Shaping a nanobody against an Amycolatopsis anti-sigma factor antagonist

A glutamate near the end of a helix marked one edge of the binding site on the target, an anti-sigma factor antagonist from Amycolatopsis. Beside it lay a histidine and a largely nonpolar stretch of alanine, valine and leucine. Every structure and effect described here came from computation rather than measurement.

Target sequence: MTPQPPVPHPGSLSLSTHWPEPDVVVLSVAGDLDMLTSPQLSESLQKLLERSPRRIVVDLTKVDFLGSAGLAALVTAHERVESRESLRIVASARETQRAFQMTGLDELLALYPTAEAALADG

Starting nanobody: QVQLQESGGGLVQAGGSLRLSCAASGSVSGISAMGWYRQAPGKQREFVAISSSRINKYAGSVKGRFTISRDNAKNTVYLQMNSLEPEDTAVYYCNVFKEVAEYWGQGTQVTVSA

This is the structural model for those sequences.
């Protein structure tokens, strides 16, 4: 029996936001970012971008799997921000950091090892 | 749903130049970034260059020798490769990001002889 059911469940991705400042948001991502779940991430980023925040921090600390669909959602958001430093990605786990390195996206996206670093530098 | 066609590979002597092209077709609206990767025999695929609407980035091993550029009207990305070295020998793959999807070409062989 495969470990993946044919229908996605809500428990495979959790997204939450908090606003440490009126124009700074942290989007916390937990679970799997695959073809079935990454549209939810993309939609959340689009809604945040419509508010024109000074900074969006995408915290991937609790992501268990980061697939190409998740990476693509982040590249799409990168195209819409005012500057590269307005979209800050927290990638603390070695496997997550390697996903960015293997694709060269660590050269394109602004990566930080901790949420504290992503929030403090600014 | 996006088809990628690479061209421009071939055999060249060290110190020479090649220009690779990758044309995207099909559902090309919403392409966000386009890039180049390469894989030498027995090695893992590695990043070469990527172009977004705001910035281009290069692997350290190719900086100053390779230039990425895009023609957005043709949905085509180019890689100008100058001062080629035998270590640049690899299959070069085009890569495209669109929305939540990533697309790859079949690859084009670049061989640099001493």
């Amino acid at each position: 029996m495969t470990p993946q059911p044919p229908v996605p469940h809500p428990g495979s991705l959790s997204l939450s936001t908090h606003w440490p400042e009126p124009d700074v948001v942290v989007l916390s991502v937990a679970g799997d970012l695959d073809m079935l779940t990454s549209p939810q991430l993309s939609e959340s980023l689009q809604k945040l971008l419509e508010r024109s925040p000074r900074r969006i921090v995408v915290d991937l600390t609790k992501v268990d799997f980061l697939g190409s669909a998740g990476l693509a959602a982040l590249v799409t958001a990168h195209e819409r921000v005012e500057s590269r430093e307005s979209l800050r990605i927290v990638a603390s786990a070695r496997e997550t950091q390697r996903a960015f390195q293997m694709t060269g996206l660590d050269e394109l996206l602004a990566l930080y090892p901790t949420a504290e670093a992503a929030l403090a530098d600014g | 749903q996006v088809q990628l066609q690479e061209s421009g590979g071939g055999l060249v002597q060290a110190g020479g130049s090649l220009r690779l092209s990758c044309a995207a077709s099909g559902s090309v609206s919403g392409i966000s970034a386009m890039g180049w990767y390469r894989q030498a025999p027995g090695k893992q695929r590695e990043f070469v260059a990527i172009s977004s609407s705001r910035i281009n980035k290069y692997a350290g091993s190719v900086k100053g020798r390779f230039t990425i550029s895009r023609d957005n009207a043709k949905n085509t990305v180019y890689l100008q490769m100058n001062s080629l070295e035998p270590e640049d020998t690899a299959v070069y793959y085009c890569n495209v990001f669109k929305e939540v999807a990533e697309y790859w070409g079949q690859g084009t062989q670049v061989t640099v002889s001493a």

Residues are numbered sequentially along each chain, not by an antibody convention. In the starting model, the binder's CDR2 loop met that glutamate, Glu79, and its neighbour His78. CDR3 lay across the target's Ala72, Ala73, Val75 and Thr76, while framework residues covered the target's Thr103. Each step was made on the working design, the best so far, and compared with it.

The first step put histidine in place of the binder's Ser52, and computed binding went down. The serine had hydrogen-bonded to the target's His78, whereas the variant could not be placed reliably. A ring may have been too bulky here.

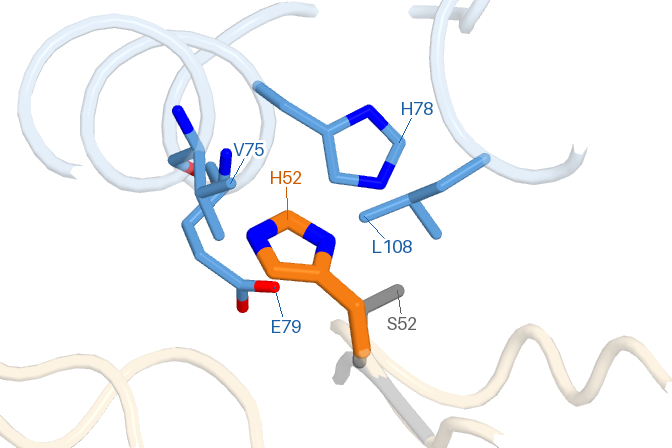
Histidine (orange) in place of Ser52 (gray), laid onto the earlier pose, with target residues Val75, His78, Glu79 and Leu108 in blue. Here and below, any dashes link polar atoms that lie close in one sampled model; the text goes by what most predictions agree on, which may be fewer bonds.

With alanine in place of Ser32 in CDR1, the modelled interface improved greatly. Serine had rested against the target's Val75 and Glu79, while alanine lay against Val75 and Thr76. Shedding a hydroxyl probably suited the nonpolar surface around the valine. This variant became the working design.

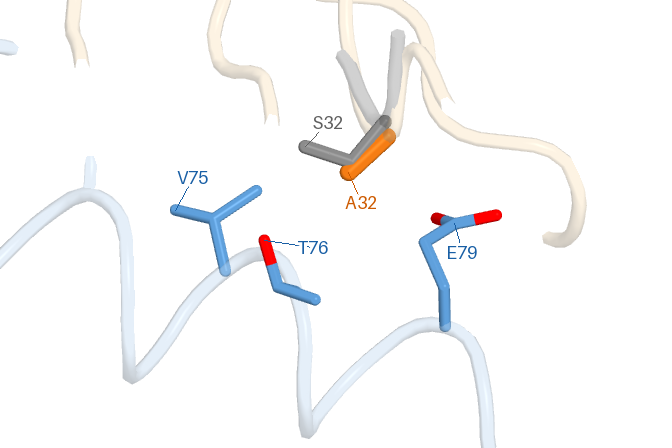
Alanine in place of Ser32, beside the target's Val75, Thr76 and Glu79.

Glycine in place of Glu99 in CDR3 was predicted to be very harmful. The glutamate's backbone had hydrogen-bonded to the target's Thr76 and to the backbone of Ala73, and no dependable arrangement emerged after the change. Glycine can form the same bonds, so added loop flexibility is a plausible cause.

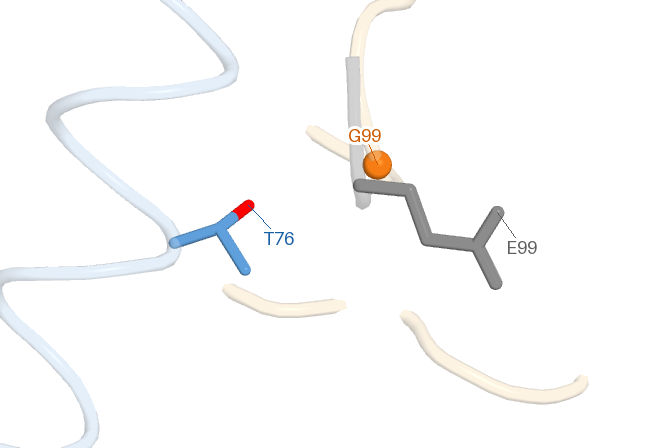
Glycine in place of Glu99, near the target's Thr76.

Valine in place of Ile55, tyrosine in place of Phe97 and serine in place of Ala101 together left the nanobody's computed binding about the same. Isoleucine had packed against the target's Leu108, while valine only grazed it and His78. Tyrosine kept the phenylalanine's contacts with the target's Ala72, Val75 and Leu105, and position 101 still just brushed Ala72. Elsewhere, the binder's Glu102 lost contact with the target's Ser68. The set was not adopted.

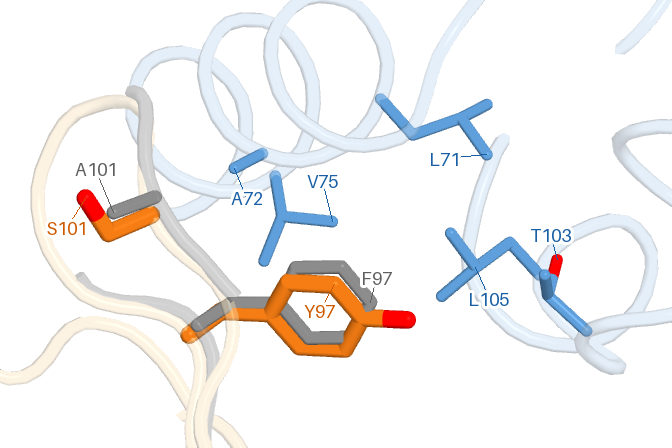
Tyrosine in place of Phe97 and serine in place of Ala101, with target residues including Ala72, Val75 and Leu105.

Aspartate in place of Ser53 in CDR2 sent computed binding sharply down. Serine had hydrogen-bonded to the target's Glu79 through both backbone and side chain. The variant had no convincing fit, probably because it brought like charges together.

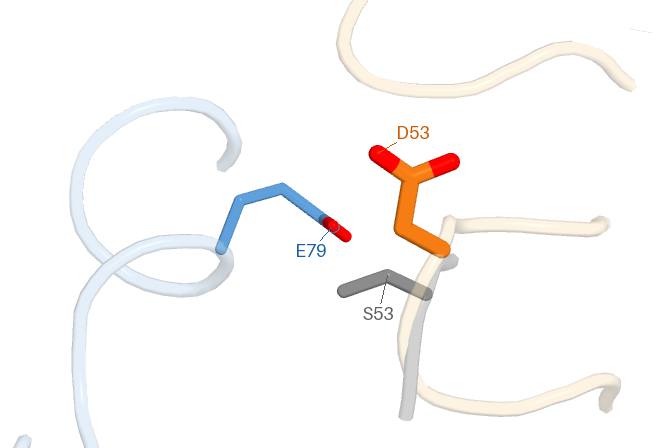
Aspartate in place of Ser53, beside the target's Glu79.

A nanobody with histidine in place of Ser53, histidine in place of Tyr58 and glutamine in place of Glu99 was far less likely to bind, by the model. Ser53 had bonded to the target's Glu79, Tyr58 had skimmed its Glu107, and Glu99 had held its Ala73 and Thr76. The new contacts were uncertain, and no one substitution could be blamed.

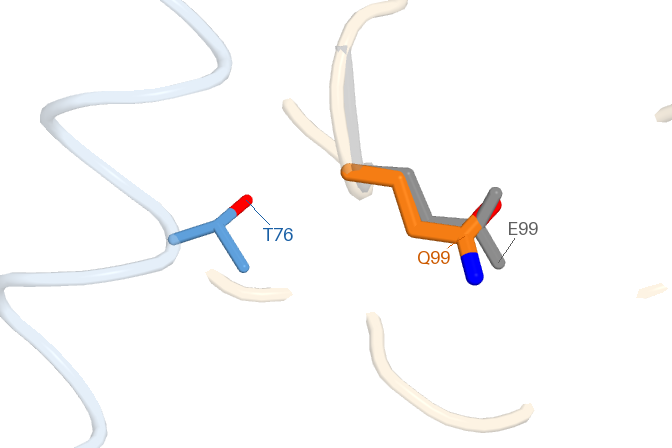
Glutamine in place of Glu99, near the target's Thr76.

Next the binder received serine in place of Ala32, tryptophan in place of Phe97 and glycine in place of Glu99, and the modelled interface deteriorated severely. All three positions had touched the target helix bearing Val75 and Thr76, and the variant's placement was unreliable. Serine and glycine had each fared worse at these positions already, so the step said little about tryptophan.

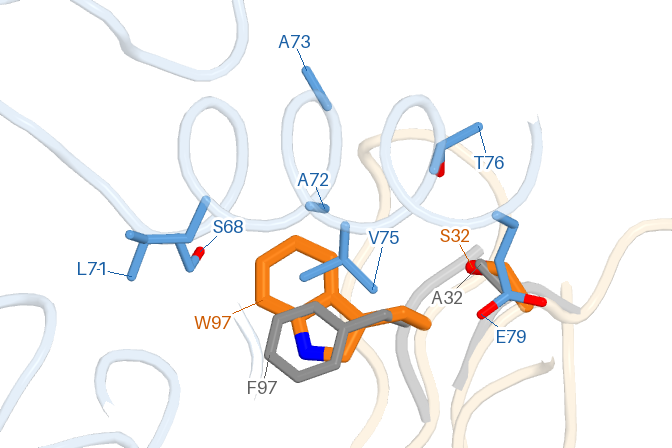
Tryptophan in place of Phe97 and serine in place of Ala32, laid onto the earlier pose near the target's Ala72, Val75, Thr76 and Glu79.

Computed binding fell steeply with glutamate in place of Arg54, leucine in place of Tyr58 and aspartate in place of Glu99.

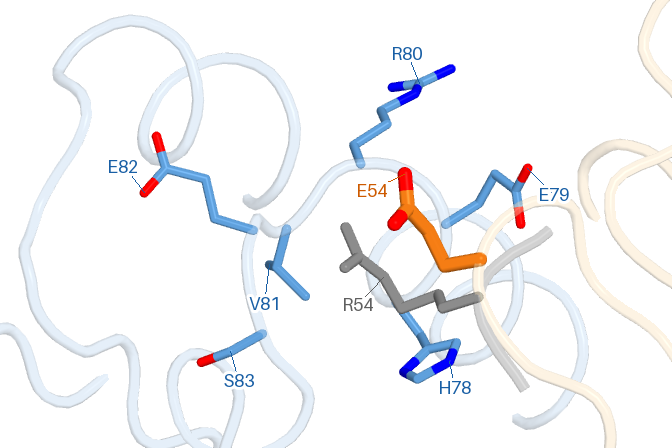
Glutamate in place of Arg54, with the target's His78 through Ser83.

Tyrosine in place of Ser53, isoleucine in place of Phe97 and phenylalanine in place of Glu99 were together predicted to be very harmful. The original binder residues had bonded to the target's Glu79, covered its Val75 patch and held its Ala73 and Thr76, respectively. Without a trustworthy structure, the three effects could not be told apart.

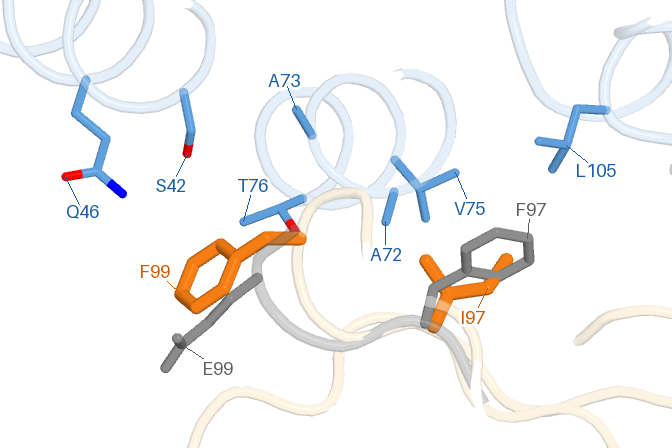
Phenylalanine in place of Glu99 and isoleucine in place of Phe97, laid onto the earlier pose near the target's Ala72, Ala73, Val75, Thr76 and Leu105.

Aspartate in place of Ser52 made the nanobody much less likely to bind, by the model. In the working design this serine hydrogen-bonded to the target's His78 and Glu79, but the variant found no settled position. Repulsion from Glu79 is a likely reason. Taken with the histidine result, this suggested a need for a small, neutral side chain.

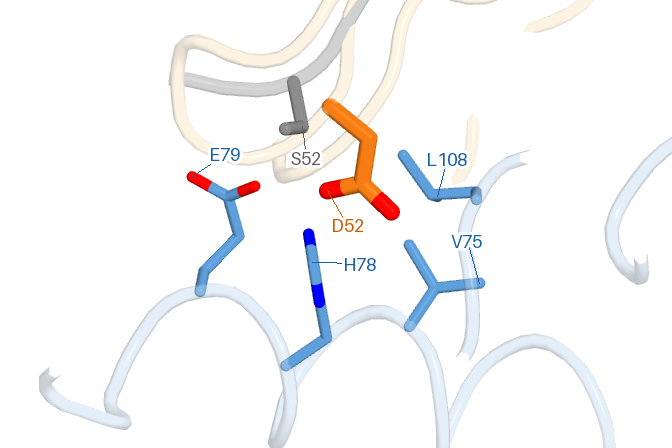
Aspartate in place of Ser52, laid onto the earlier pose beside the target's Val75, His78, Glu79 and Leu108.

With glycine in place of the binder's Ile55, computed binding dropped heavily. Isoleucine had leaned on the target's Leu108, and the glycine variant could not be docked with confidence. Since valine had been tolerated in combination, some nonpolar bulk, or a backbone stiffer than glycine's, seemed necessary.

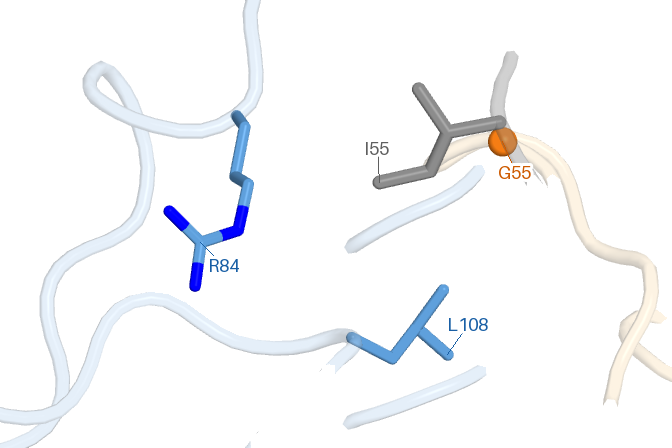
Glycine in place of Ile55, laid onto the earlier pose near the target's Arg84 and Leu108.

Phenylalanine in place of the binder's Glu99, this time alone, caused a large deterioration in the modelled interface and left the orientation uncertain. The earlier bonds to the target's Ala73 and Thr76 had come from the backbone, so the contacts did not explain the loss.

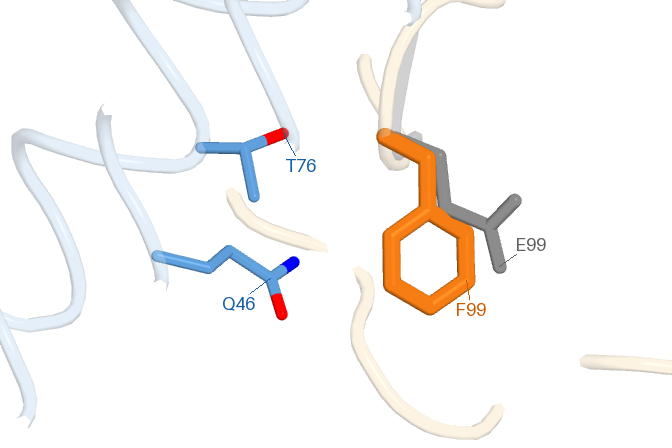
Phenylalanine in place of Glu99, with the target's Gln46 and Thr76.

Leucine in place of Glu102 in CDR3 was predicted to be very helpful. Both side chains packed against the target's Ser68, so the gain probably came from the nature of the contact: leucine is easier to withdraw from water than a charged carboxylate. The substitution joined Ala32 in the working design.

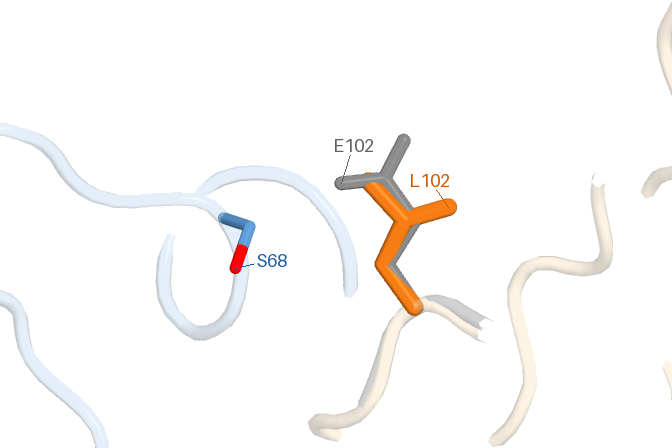
Leucine in place of Glu102, beside the target's Ser68.

When the binder took valine in place of Ile55, phenylalanine in place of Tyr58 and tyrosine in place of Glu99, computed binding went up. Valine touched the target's Leu108 more lightly than isoleucine had, and position 58 stayed at the fringe of the target's Glu107. Tyr99 kept the backbone's bonds to the target's Ala73 and Thr76, while the binder's Ala32 lost contact with that threonine. These contacts explained neither the gain nor the contrast with phenylalanine at position 99. All three substitutions were carried forward, with none separately credited.

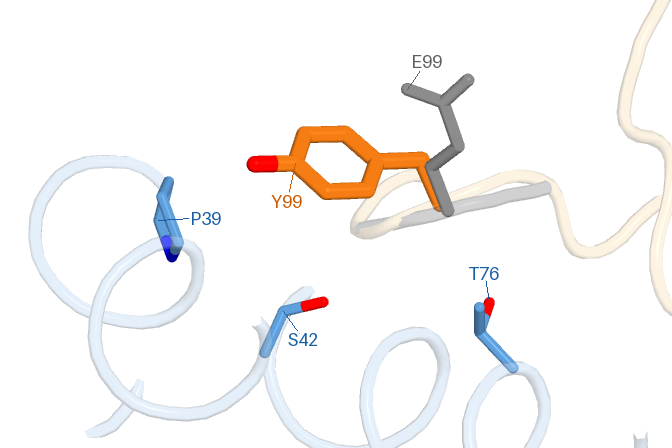
Tyrosine in place of Glu99, with the target's Pro39, Ser42 and Thr76.

Tryptophan in place of the binder's Phe58 was predicted to be harmless, with no clear benefit. Either ring scarcely reached the target's Glu107, consistent with a peripheral position. The binder's Arg54 gained a contact with the target's Ser83, but the working design kept phenylalanine.

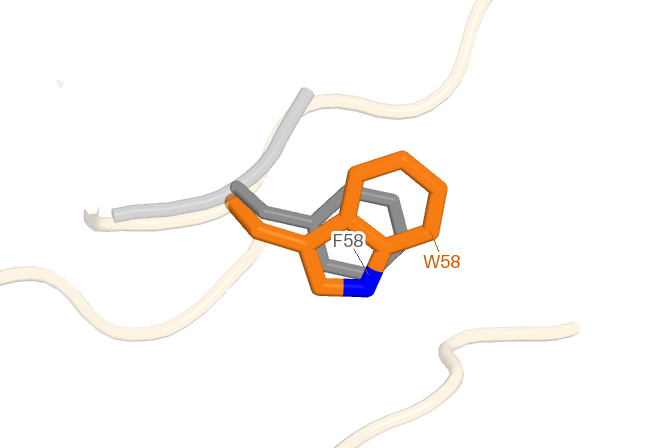
Tryptophan in place of Phe58, with no target residue near enough to be drawn.

Leucine in place of Phe97 in CDR3 lowered computed binding greatly, and was not kept. The ring had lain across the target's Ala72, Val75 and Leu105, whereas the variant gave no reliable complex. Given the earlier tolerance of tyrosine, this patch appeared to need a broad aromatic face as well as nonpolar character.

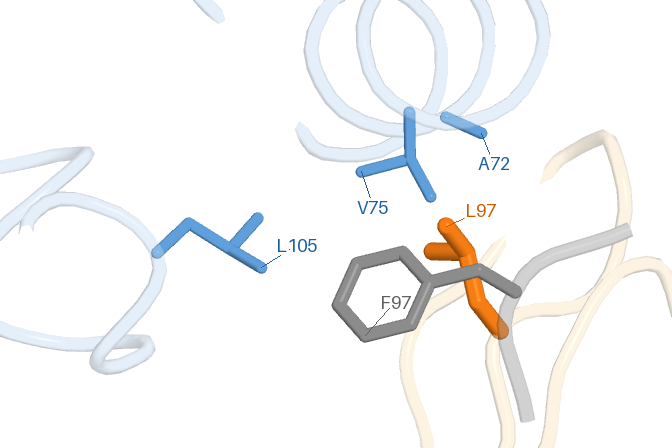
Leucine in place of Phe97, with the target's Ala72, Val75 and Leu105.

The best design overall differed from the start by Ala32, Val55, Phe58, Tyr99 and Leu102. Its interface was modelled with confidence, and its computed binding was far better than the starting nanobody's.

Final sequence: QVQLQESGGGLVQAGGSLRLSCAASGSVSGIAAMGWYRQAPGKQREFVAISSSRVNKFAGSVKGRFTISRDNAKNTVYLQMNSLEPEDTAVYYCNVFKYVALYWGQGTQVTVSA

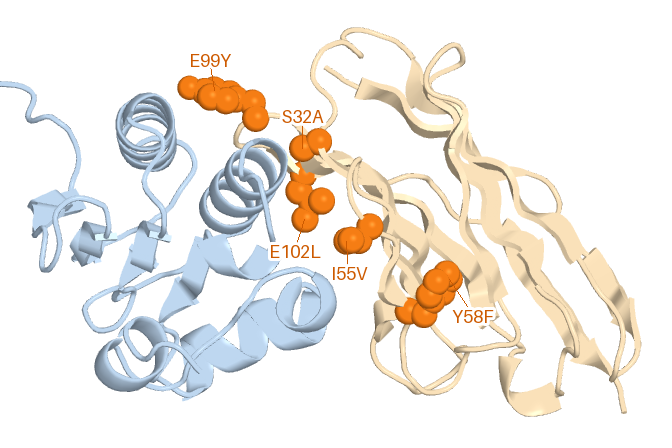
The whole final complex, with the target in pale blue, the binder in pale orange and side chains that differ from the start as orange spheres.

Against this target, the predictions favored a binder with an aromatic ring at position 97 over the target's Ala72, Val75 and Leu105, and serines at 52 and 53 to hydrogen-bond with its Glu79. They preferred alanine to serine at binder position 32 and leucine to glutamate at 102, and accepted isoleucine or valine at 55. Position 99 bonded through its backbone, yet its side chain mattered: glutamate and tyrosine appeared in favored designs, while glycine and phenylalanine were each strongly disfavored. The binder's Tyr37, Phe47, Ile50, Arg54, Lys57 and Val100 completed the interface, though none was varied alone. The predictions also argued against acidic residues facing the target's Glu79 and, in the binder, histidine at 52, glycine at 55 and leucine at 97.